# Stepwise mutation of a minibinder against arsenate reductase

The target is arsenate reductase from *Stagnihabitans tardus*.

Target sequence: MTILGLSTCDTTKLALKTLTQKGIEARLRDIRAEPLSDQEIDRIVMEFGDRAVNKQSTTYRSFSAFLRESEPEAQIKAQAAVMKRPVITDGTTWTLGWTPETEARWS

Starting binder sequence: GVSEAEYQAALAKQSPKEIEEARKDFEKDFKIVYESKEEQYAVLLMAKHRRGIKLSPAERAAILNAAANRGKGKKKKKNQ

Structure prediction before any mutation:
Amino acid sequence: MTILGLSTCDTTKLALKTLTQKGIEARLRDIRAEPLSDQEIDRIVMEFGDRAVNKQSTTYRSFSAFLRESEPEAQIKAQAAVMKRPVITDGTTWTLGWTPETEARWS
Amino acid sequence: GVSEAEYQAALAKQSPKEIEEARKDFEKDFKIVYESKEEQYAVLLMAKHRRGIKLSPAERAAILNAAANRGKGKKKKKNQ
Repeated sequence: MTILGLSTCDTTKLALKTLTQKGIEARLRDIRAEPLSDQEIDRIVMEFGDRAVNKQSTTYRSFSAFLRESEPEAQIKAQAAVMKRPVITDGTTWTLGWTPETEARWS
Repeated sequence: GVSEAEYQAALAKQSPKEIEEARKDFEKDFKIVYESKEEQYAVLLMAKHRRGIKLSPAERAAILNAAANRGKGKKKKKNQ
């Protein structure tokens, strides 16, 4: 399974650490170093809608009115740091964030 | 790409100050160095948007496509 996020994100690091300590094979994919494809972004927005975008982030607050009015796909394609992290997937199932529910799903 | 006529029409509707403010917005959104006419046209469309004028779907796509093609208008390498 793959953890999509930023290597500097505390929640993303916690997800990786927790799963690794449980002996579960998981790879952190840093989406700055290994950018999301258009298909992956479309899939994430299909699963989560605008919940995939962190509207409280400094990245989102830096957007012009044009980009803030744009669809979530355009916002994430413009600056991947605006996407909520982590997104975890095995190719079939996709989850957003790191909660007791997502931990149970991947454990 | 944008035609010369479309580019000049958009340019004529904007002041230098409006263009500079829109360029700042484009750079904040997309982190792009302007190297192409497509990016410059996108800035003019963003200036139109800043004036409160609704952009057509084609105009919105022009902005987003220019941003998606960043790096394709790379600086010309200086040959020795």

All structures and binding outcomes described here are computed predictions, not measurements.

## 1. Asp29→Asn and Arg60→Lys

Binder Asp29, in helix 2, hydrogen-bonds to the side chain and backbone of target Ser64, touches target Leu67, and bonds through its own backbone to target Gln79. Binder Arg60, in helix 4, lies against target Phe66 and hydrogen-bonds to that residue's backbone and to target Ser70.

Predicted binding is greatly reduced, and the starting design remains the parent sequence. The variant has no reliable placement on the target. Asparagine replaces one acceptor oxygen with a donor group, and lysine lacks arginine's broad guanidinium, so either mutation could disrupt the hydrogen bonding.

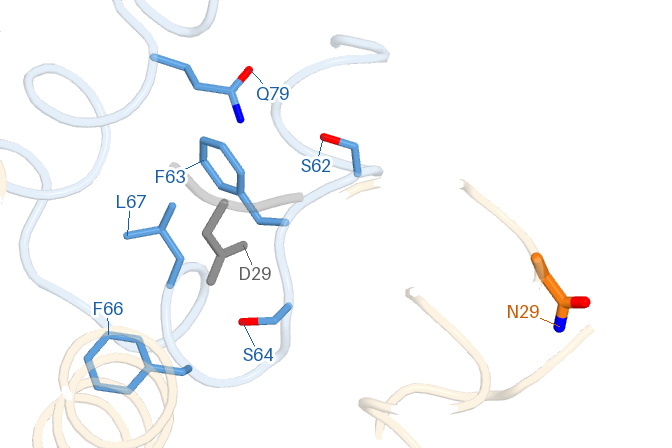
Asp29→Asn overlaid on the parent pose, with the old side chain gray, the new one orange, and target residues including Ser64, Leu67 and Gln79 blue. In every panel, a dashed line is a polar contact in that particular model; only those that persist from model to model count as bonds in the text.

## 2. Lys28→Arg and Arg70→Lys

In binder helix 2, Lys28 forms a backbone hydrogen bond to target Gln79, while the binder's loop residue Arg70 only grazes target Lys77 and Ala78.

The exchange is computed to be strongly unfavorable and is discarded. No dependable complex emerges. Both mutations conserve charge, and the original contacts do not explain the loss.

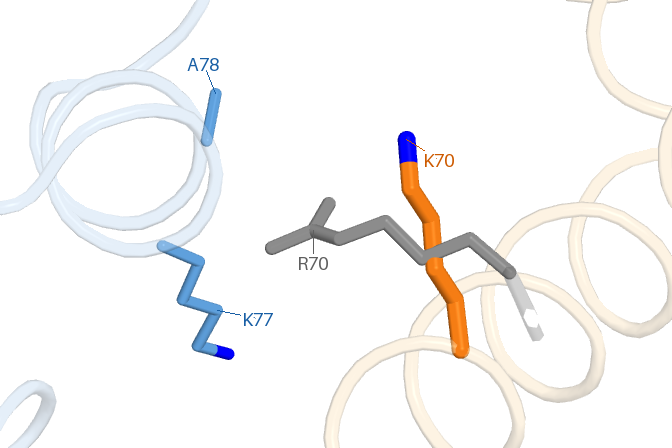
Arg70→Lys overlaid on the parent pose, with target Lys77 and Ala78.

## 3. Lys28→Pro and Arg60→Glu

This step alters binder Lys28, whose backbone bonds to target Gln79, and binder Arg60, the partner of target Phe66 and Ser70.

By the score, the variant is far inferior to the parent sequence, and its position on the target is uncertain. Proline may distort helix 2, while glutamate cannot donate arginine's hydrogen bonds and may be repelled by target Glu69.

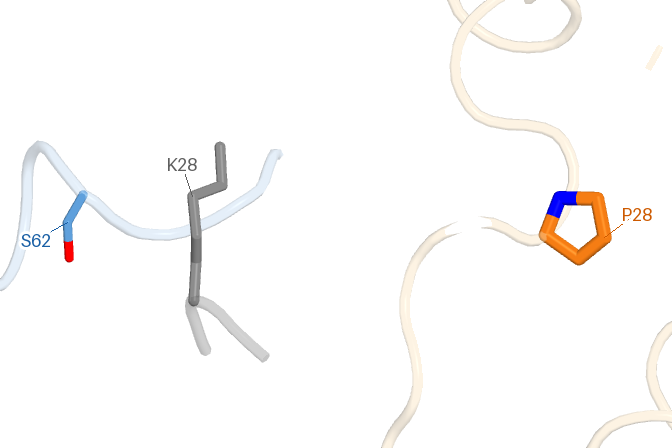
Lys28→Pro overlaid on the parent pose, with target Ser62.

## 4. Glu35→Ser and Glu39→Gln

Binder Glu35 lies in a loop and Glu39 in helix 3. Neither keeps a lasting contact with the target.

Predicted binding is improved, and both mutations enter the parent sequence. The new residues also stay off the interface, so contacts do not account for the gain. Removing two negative charges might help the binder's fold or overall electrostatics, but the separate contributions are unknown.

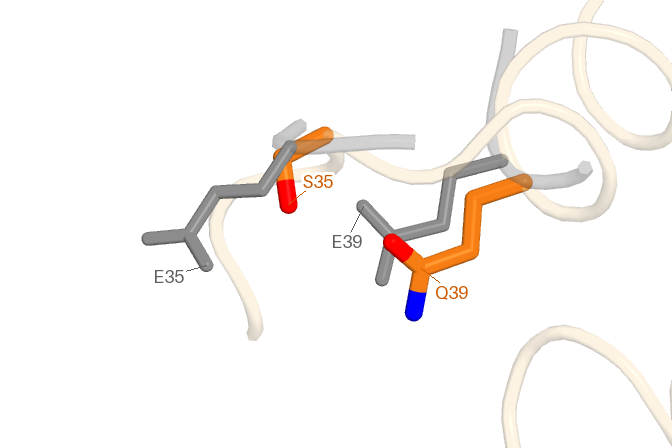
Glu35→Ser and Glu39→Gln, with no target residue near enough to be drawn.

## 5. Asp25→Arg and Leu64→Val

Asp25, in binder helix 2, rests against target Ser64. Leu64, in binder helix 4, makes nonpolar contact with target Phe66 and Ala74.

The pair is computed to be highly unfavorable and is dropped. The model finds no convincing bound arrangement. Valine is shorter and less suited to a helix than leucine, which may loosen the packing around target Phe66. The charge reversal at binder position 25 could also contribute.

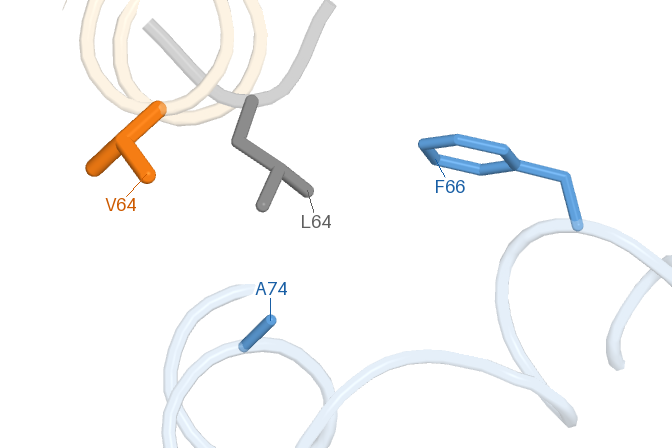
Leu64→Val overlaid on the parent pose, with target Phe66 and Ala74.

## 6. Lys28→Arg and Asp29→Asn

In the current parent sequence, Lys28 touches target Ser62 as well as bonding to target Gln79. Binder Asp29 still engages the target's Ser64, Leu67 and Gln79.

Predicted binding is sharply reduced, with no well-defined complex, and neither mutation is kept. Asn29 is shared with step 1, which suggests that the aspartate carboxylate matters, although neither step isolates it.

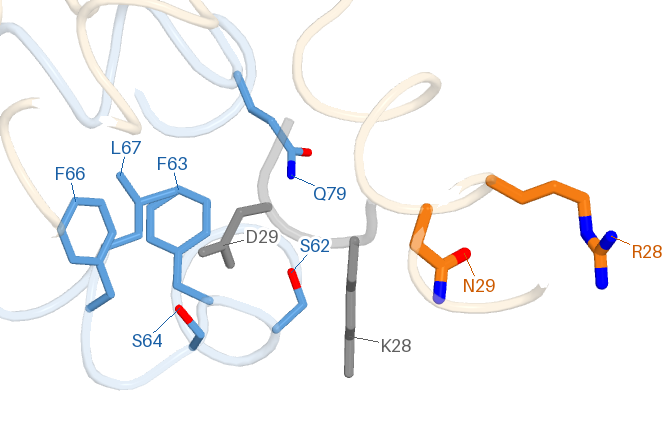
Asp29→Asn and Lys28→Arg overlaid on the parent pose, with target residues including Ser62, Ser64 and Gln79.

## 7. Asp29→Glu and Lys31→Gln

Binder Asp29 hydrogen-bonds to target Ser64 and Gln79, and Lys31, in the following binder loop, leans on the same Gln79.

The result is much inferior by the score, so the parent sequence stands. Glu29 keeps the hydrogen bonds and the contact with target Leu67 but no longer fits closely against target Ser64. Gln31 stays on target Gln79 and adds a hydrogen bond to the backbone of target Ala78. Glutamate's extra methylene may strain the fit, though these modest contact changes explain the large loss poorly.

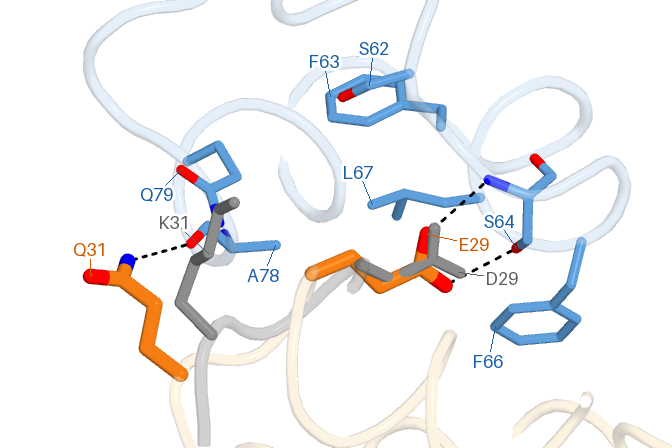
Asp29→Glu and Lys31→Gln, with target residues including Ser64, Leu67, Ala78 and Gln79.

## 8. Met46→Phe and His49→Tyr

Both positions lie in binder helix 3 and touch target Phe66. His49 also contacts target Ala65 and hydrogen-bonds to target Glu69.

These mutations are computed to be very unfavorable and are not retained. Phe46 and Tyr49 keep the same partners, so no lost contact explains the outcome. The bulkier rings may crowd the space around target Phe66.

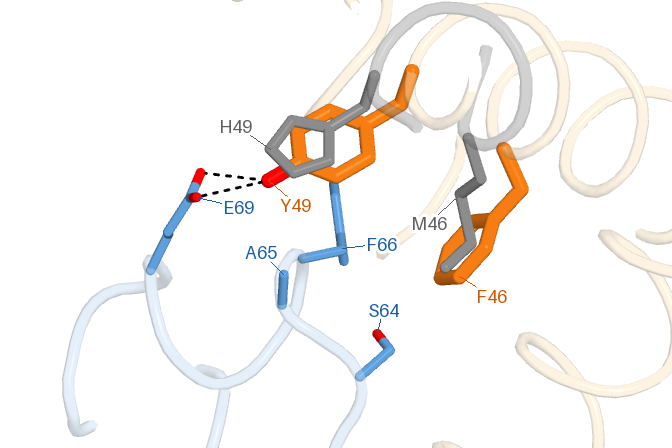
His49→Tyr and Met46→Phe, with target Ser64, Ala65, Phe66 and Glu69.

## 9. Lys28→Arg and Tyr34→Pro

Binder Lys28 contacts target Ser62 and Gln79, whereas the binder's loop residue Tyr34 has no persistent target partner.

The variant is superior by the score and becomes the parent sequence. Arg28 preserves both contacts and gains a hydrogen bond to the backbone of target Ser62. Pro34 remains off the interface, where it may stiffen the loop. Either effect could underlie the gain. Since Arg28 is accommodated here, the losses in steps 2 and 6 probably reflect its companion mutations or the sequence background.

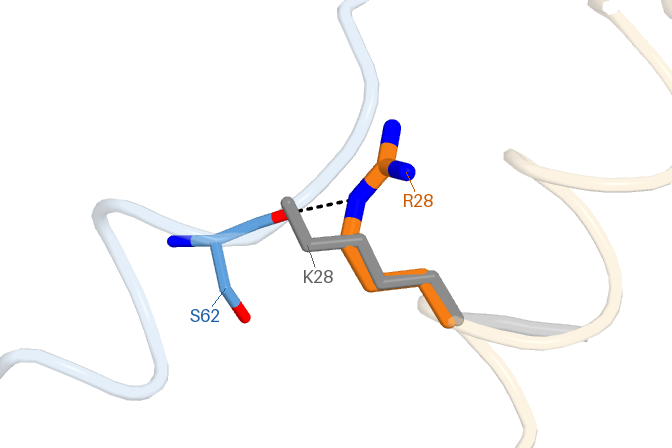
Lys28→Arg, with target Ser62.

## 10. Phe30→Val and Met46→Lys

Phe30, in binder helix 2, sits against target Leu67 and Ala78, and binder Met46 borders target Phe66.

Predicted binding is severely reduced, and the pair is discarded. The binder cannot be placed with confidence. Valine probably lacks the reach of the phenyl ring, and lysine would bring a charge into nonpolar surroundings.

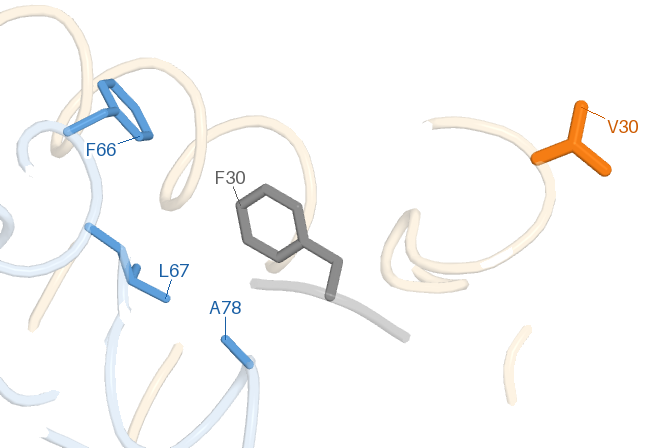
Phe30→Val overlaid on the parent pose, with target Phe66, Leu67 and Ala78.

## 11. Asp25→Leu and Lys76→Asn

Binder Asp25 touches target Ser64, while Lys76, in the binder's C-terminal tail, makes no stable target contact.

Predicted binding is essentially unchanged, and the parent sequence is kept. Leu25 meets target Ser64 as aspartate does, suggesting that this contact needs no negative charge.

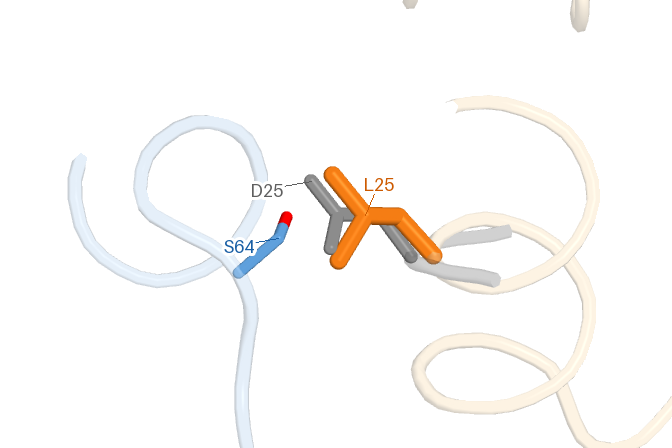
Asp25→Leu, with target Ser64.

## 12. Arg28→Met and Phe30→Ile

Binder Arg28 lies against target Ser62 and hydrogen-bonds to its backbone. Binder Phe30 covers target Leu67 and Ala78.

This combination scores as far inferior and is rejected. Met28 loses target Ser62 and keeps only its backbone bond to target Gln79. Ile30 loses target Leu67 and merely brushes target Ala78 and Gln79. Both mutations plausibly loosen helix 2 from the target and, as in step 10, a smaller branched residue seems a poor substitute for Phe30.

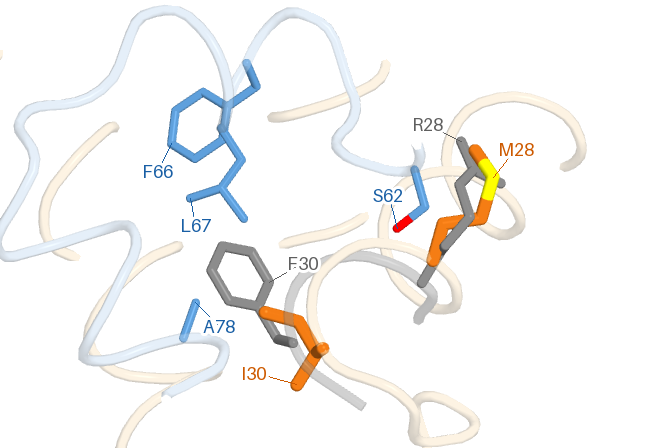
Arg28→Met and Phe30→Ile, with target Ser62, Phe66, Leu67 and Ala78.

## 13. Asp25→Asn and Lys77→Glu

This step changes binder Asp25, next to target Ser64, and binder Lys77, a tail residue without a regular target partner.

The score is about level with that of the parent sequence, which stays in place. Asn25 maintains the contact with target Ser64, again implying that the charge at this position is dispensable.

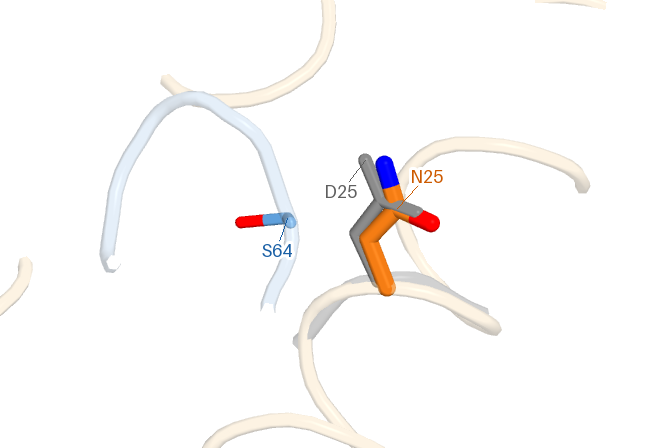
Asp25→Asn, with target Ser64.

## 14. Leu55→Phe and Leu64→Tyr

Binder Leu55, in the loop between helices 3 and 4, touches target Phe66. Binder Leu64 contacts the target's Phe66 and Ala74.

Predicted binding is reduced, and both leucines are kept. The aromatic replacements preserve those contacts, and Tyr64 adds a hydrogen bond to target Ser70. Elsewhere, however, packing is lost between binder Arg28 and target Ser62, and between binder Phe30 and target Leu67. The added bulk may shift the binder enough to loosen the fit of helix 2.

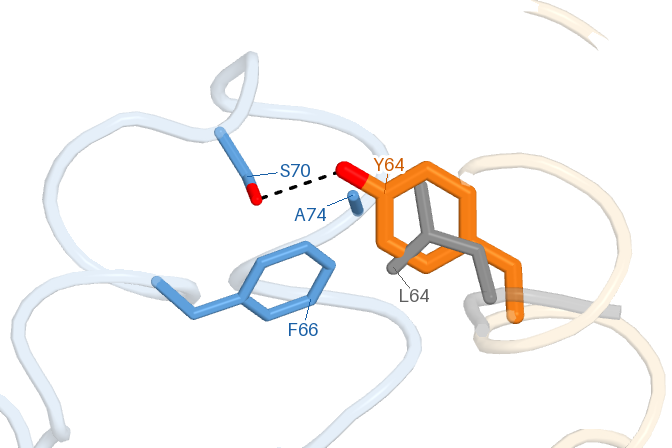
Leu64→Tyr, with target Phe66, Ser70 and Ala74.

## 15. Ile63→Asp and Asn79→Leu

Ile63, in binder helix 4, flanks target Phe66. The binder's tail residue Asn79 has no sustained contact with the target.

The mutations are computed to be strongly unfavorable and are dropped. Asp63 still adjoins target Phe66, and Leu79 gains no partner. The likelier cause is the cost of stripping water from a carboxylate beside a nonpolar ring.

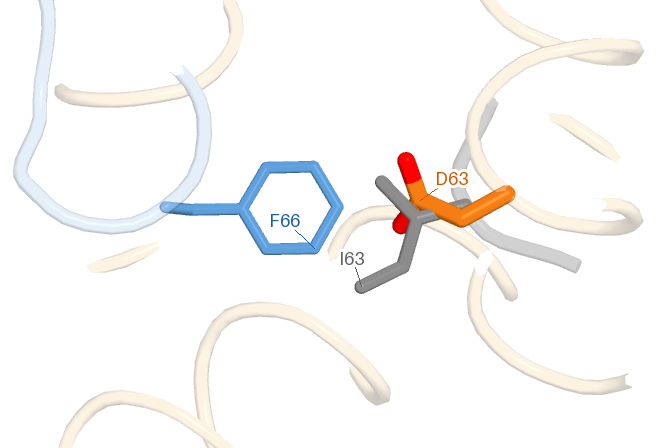
Ile63→Asp, with target Phe66.

## 16. Asp29→Phe and Arg60→Gln

Binder Asp29 holds target Ser64 through hydrogen bonds. Binder Arg60 engages target Phe66 and Ser70 and, in this parent sequence, forms a salt bridge with target Glu69.

A large reduction in predicted binding follows, and the parent sequence stands. No trustworthy bound structure is obtained. Phenylalanine cannot reproduce the side-chain hydrogen bonds and glutamine cannot form the salt bridge, so both polar anchors are probably compromised.

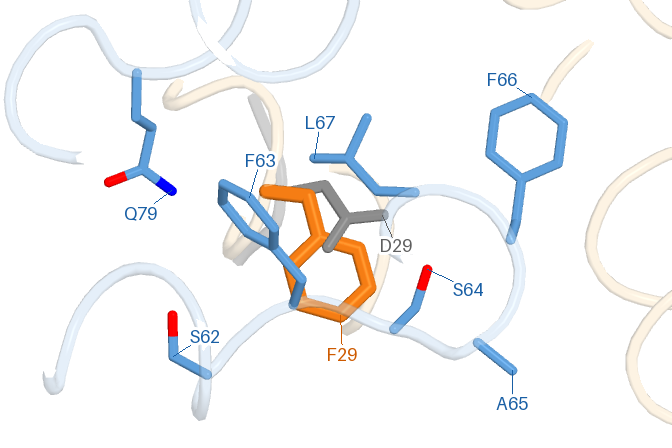
Asp29→Phe overlaid on the parent pose, with target residues including Ser64, Leu67 and Gln79.

## 17. Lys31→Leu and Lys72→Gln

Both lysines lie in binder loops. Lys31 rests on target Gln79, and Lys72 forms a salt bridge with target Asp38.

Predicted binding is practically unchanged, and neither mutation is carried forward. Leu31 still touches target Gln79, but the salt bridge disappears, as does the contact between binder Phe30 and target Leu67. The salt bridge appears to contribute little, unless leucine compensates for its loss.

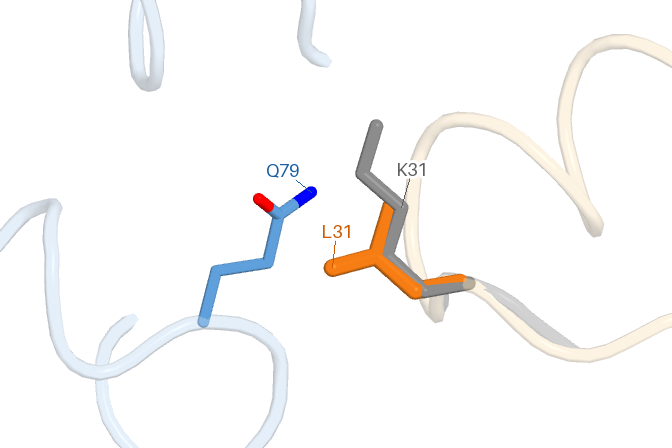
Lys31→Leu, with target Gln79.

## 18. Asp29→Ala and Leu55→Lys

Binder Asp29 contacts the target's Ser64, Leu67 and Gln79, and binder Leu55 helps enclose target Phe66.

The variant is greatly inferior by the score and is set aside. Its binding geometry is unresolved. Alanine removes the carboxylate that bonds to target Ser64, and lysine introduces charge near target Phe66. Either could account for the loss.

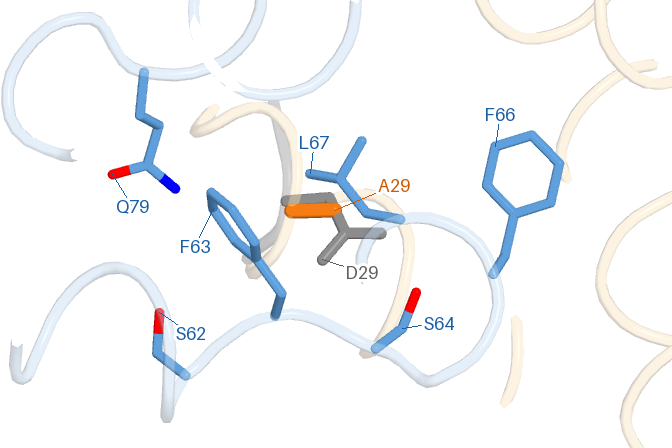
Asp29→Ala overlaid on the parent pose, with target residues including Ser64, Leu67 and Gln79.

## 19. Phe30→Pro and Leu64→Asn

Binder Phe30 lies on target Leu67 and Ala78, and binder Leu64 on target Phe66 and Ala74.

The pair is computed to be highly unfavorable and is not adopted. The model settles on no reliable complex. Proline removes the aromatic ring and may disturb the end of helix 2, while polar asparagine is probably a poor match for leucine's nonpolar partners.

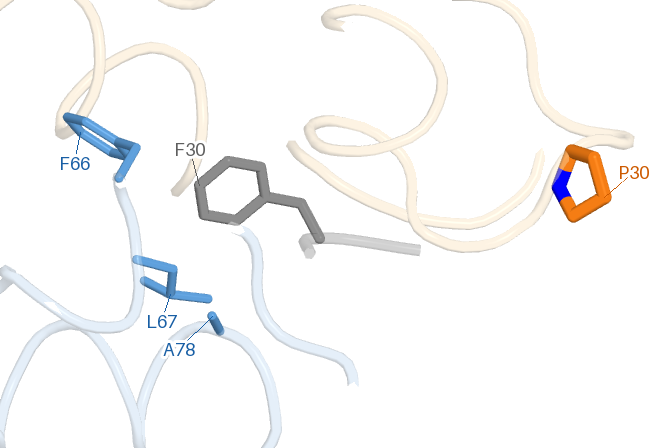
Phe30→Pro overlaid on the parent pose, with target Phe66, Leu67 and Ala78.

## Final design and predicted preferences

The best design comes from step 9 and carries Lys28→Arg, Tyr34→Pro, Glu35→Ser and Glu39→Gln. Its predicted binding is greatly improved over the start, and its interface is modelled with confidence.

Final binder sequence: GVSEAEYQAALAKQSPKEIEEARKDFERDFKIVPSSKEQQYAVLLMAKHRRGIKLSPAERAAILNAAANRGKGKKKKKNQ

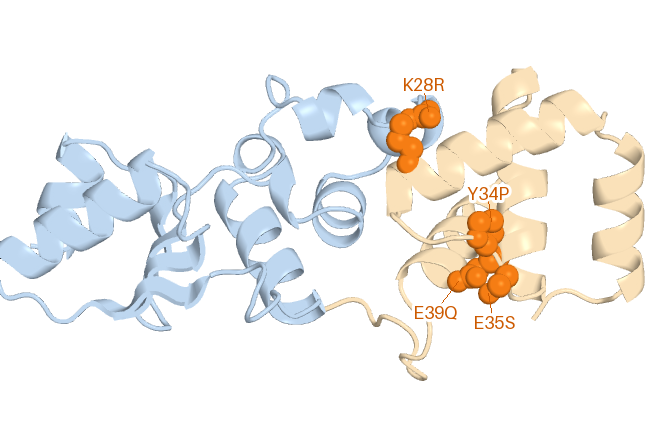
The whole final complex, with the target pale blue, the binder pale orange, and side chains that differ from the start as orange spheres.

Because mutations come in pairs, preferences at single positions are inferences. The predictions favor a close-fitting, largely nonpolar pocket around target Phe66, built from binder Met46, His49, Leu55, Ile63 and Leu64. Binder Arg60 completes it, hydrogen-bonding to the target's Phe66 backbone and Ser70 and pairing with its Glu69. Variants that add charge or larger rings to this pocket, shorten Leu64 or replace Arg60 all score as inferior.

On binder helix 2, the predictions favor aspartate at position 29 to bond with target Ser64, and even variants with asparagine or glutamate fare poorly. They favor phenylalanine at position 30, against target Leu67 and Ala78, over smaller side chains, and arginine at position 28 to reach the backbone of target Ser62. Proline within this helix appears best avoided.

Binder positions 25, 31, 72, 76 and 77 accept some substitutions with little predicted effect, while proline at 34 and neutral residues at 35 and 39 accompany gains away from the interface. Above all, the predictions favor keeping the binder's Asp29, Phe30 and Arg60, along with a snug enclosure of target Phe66.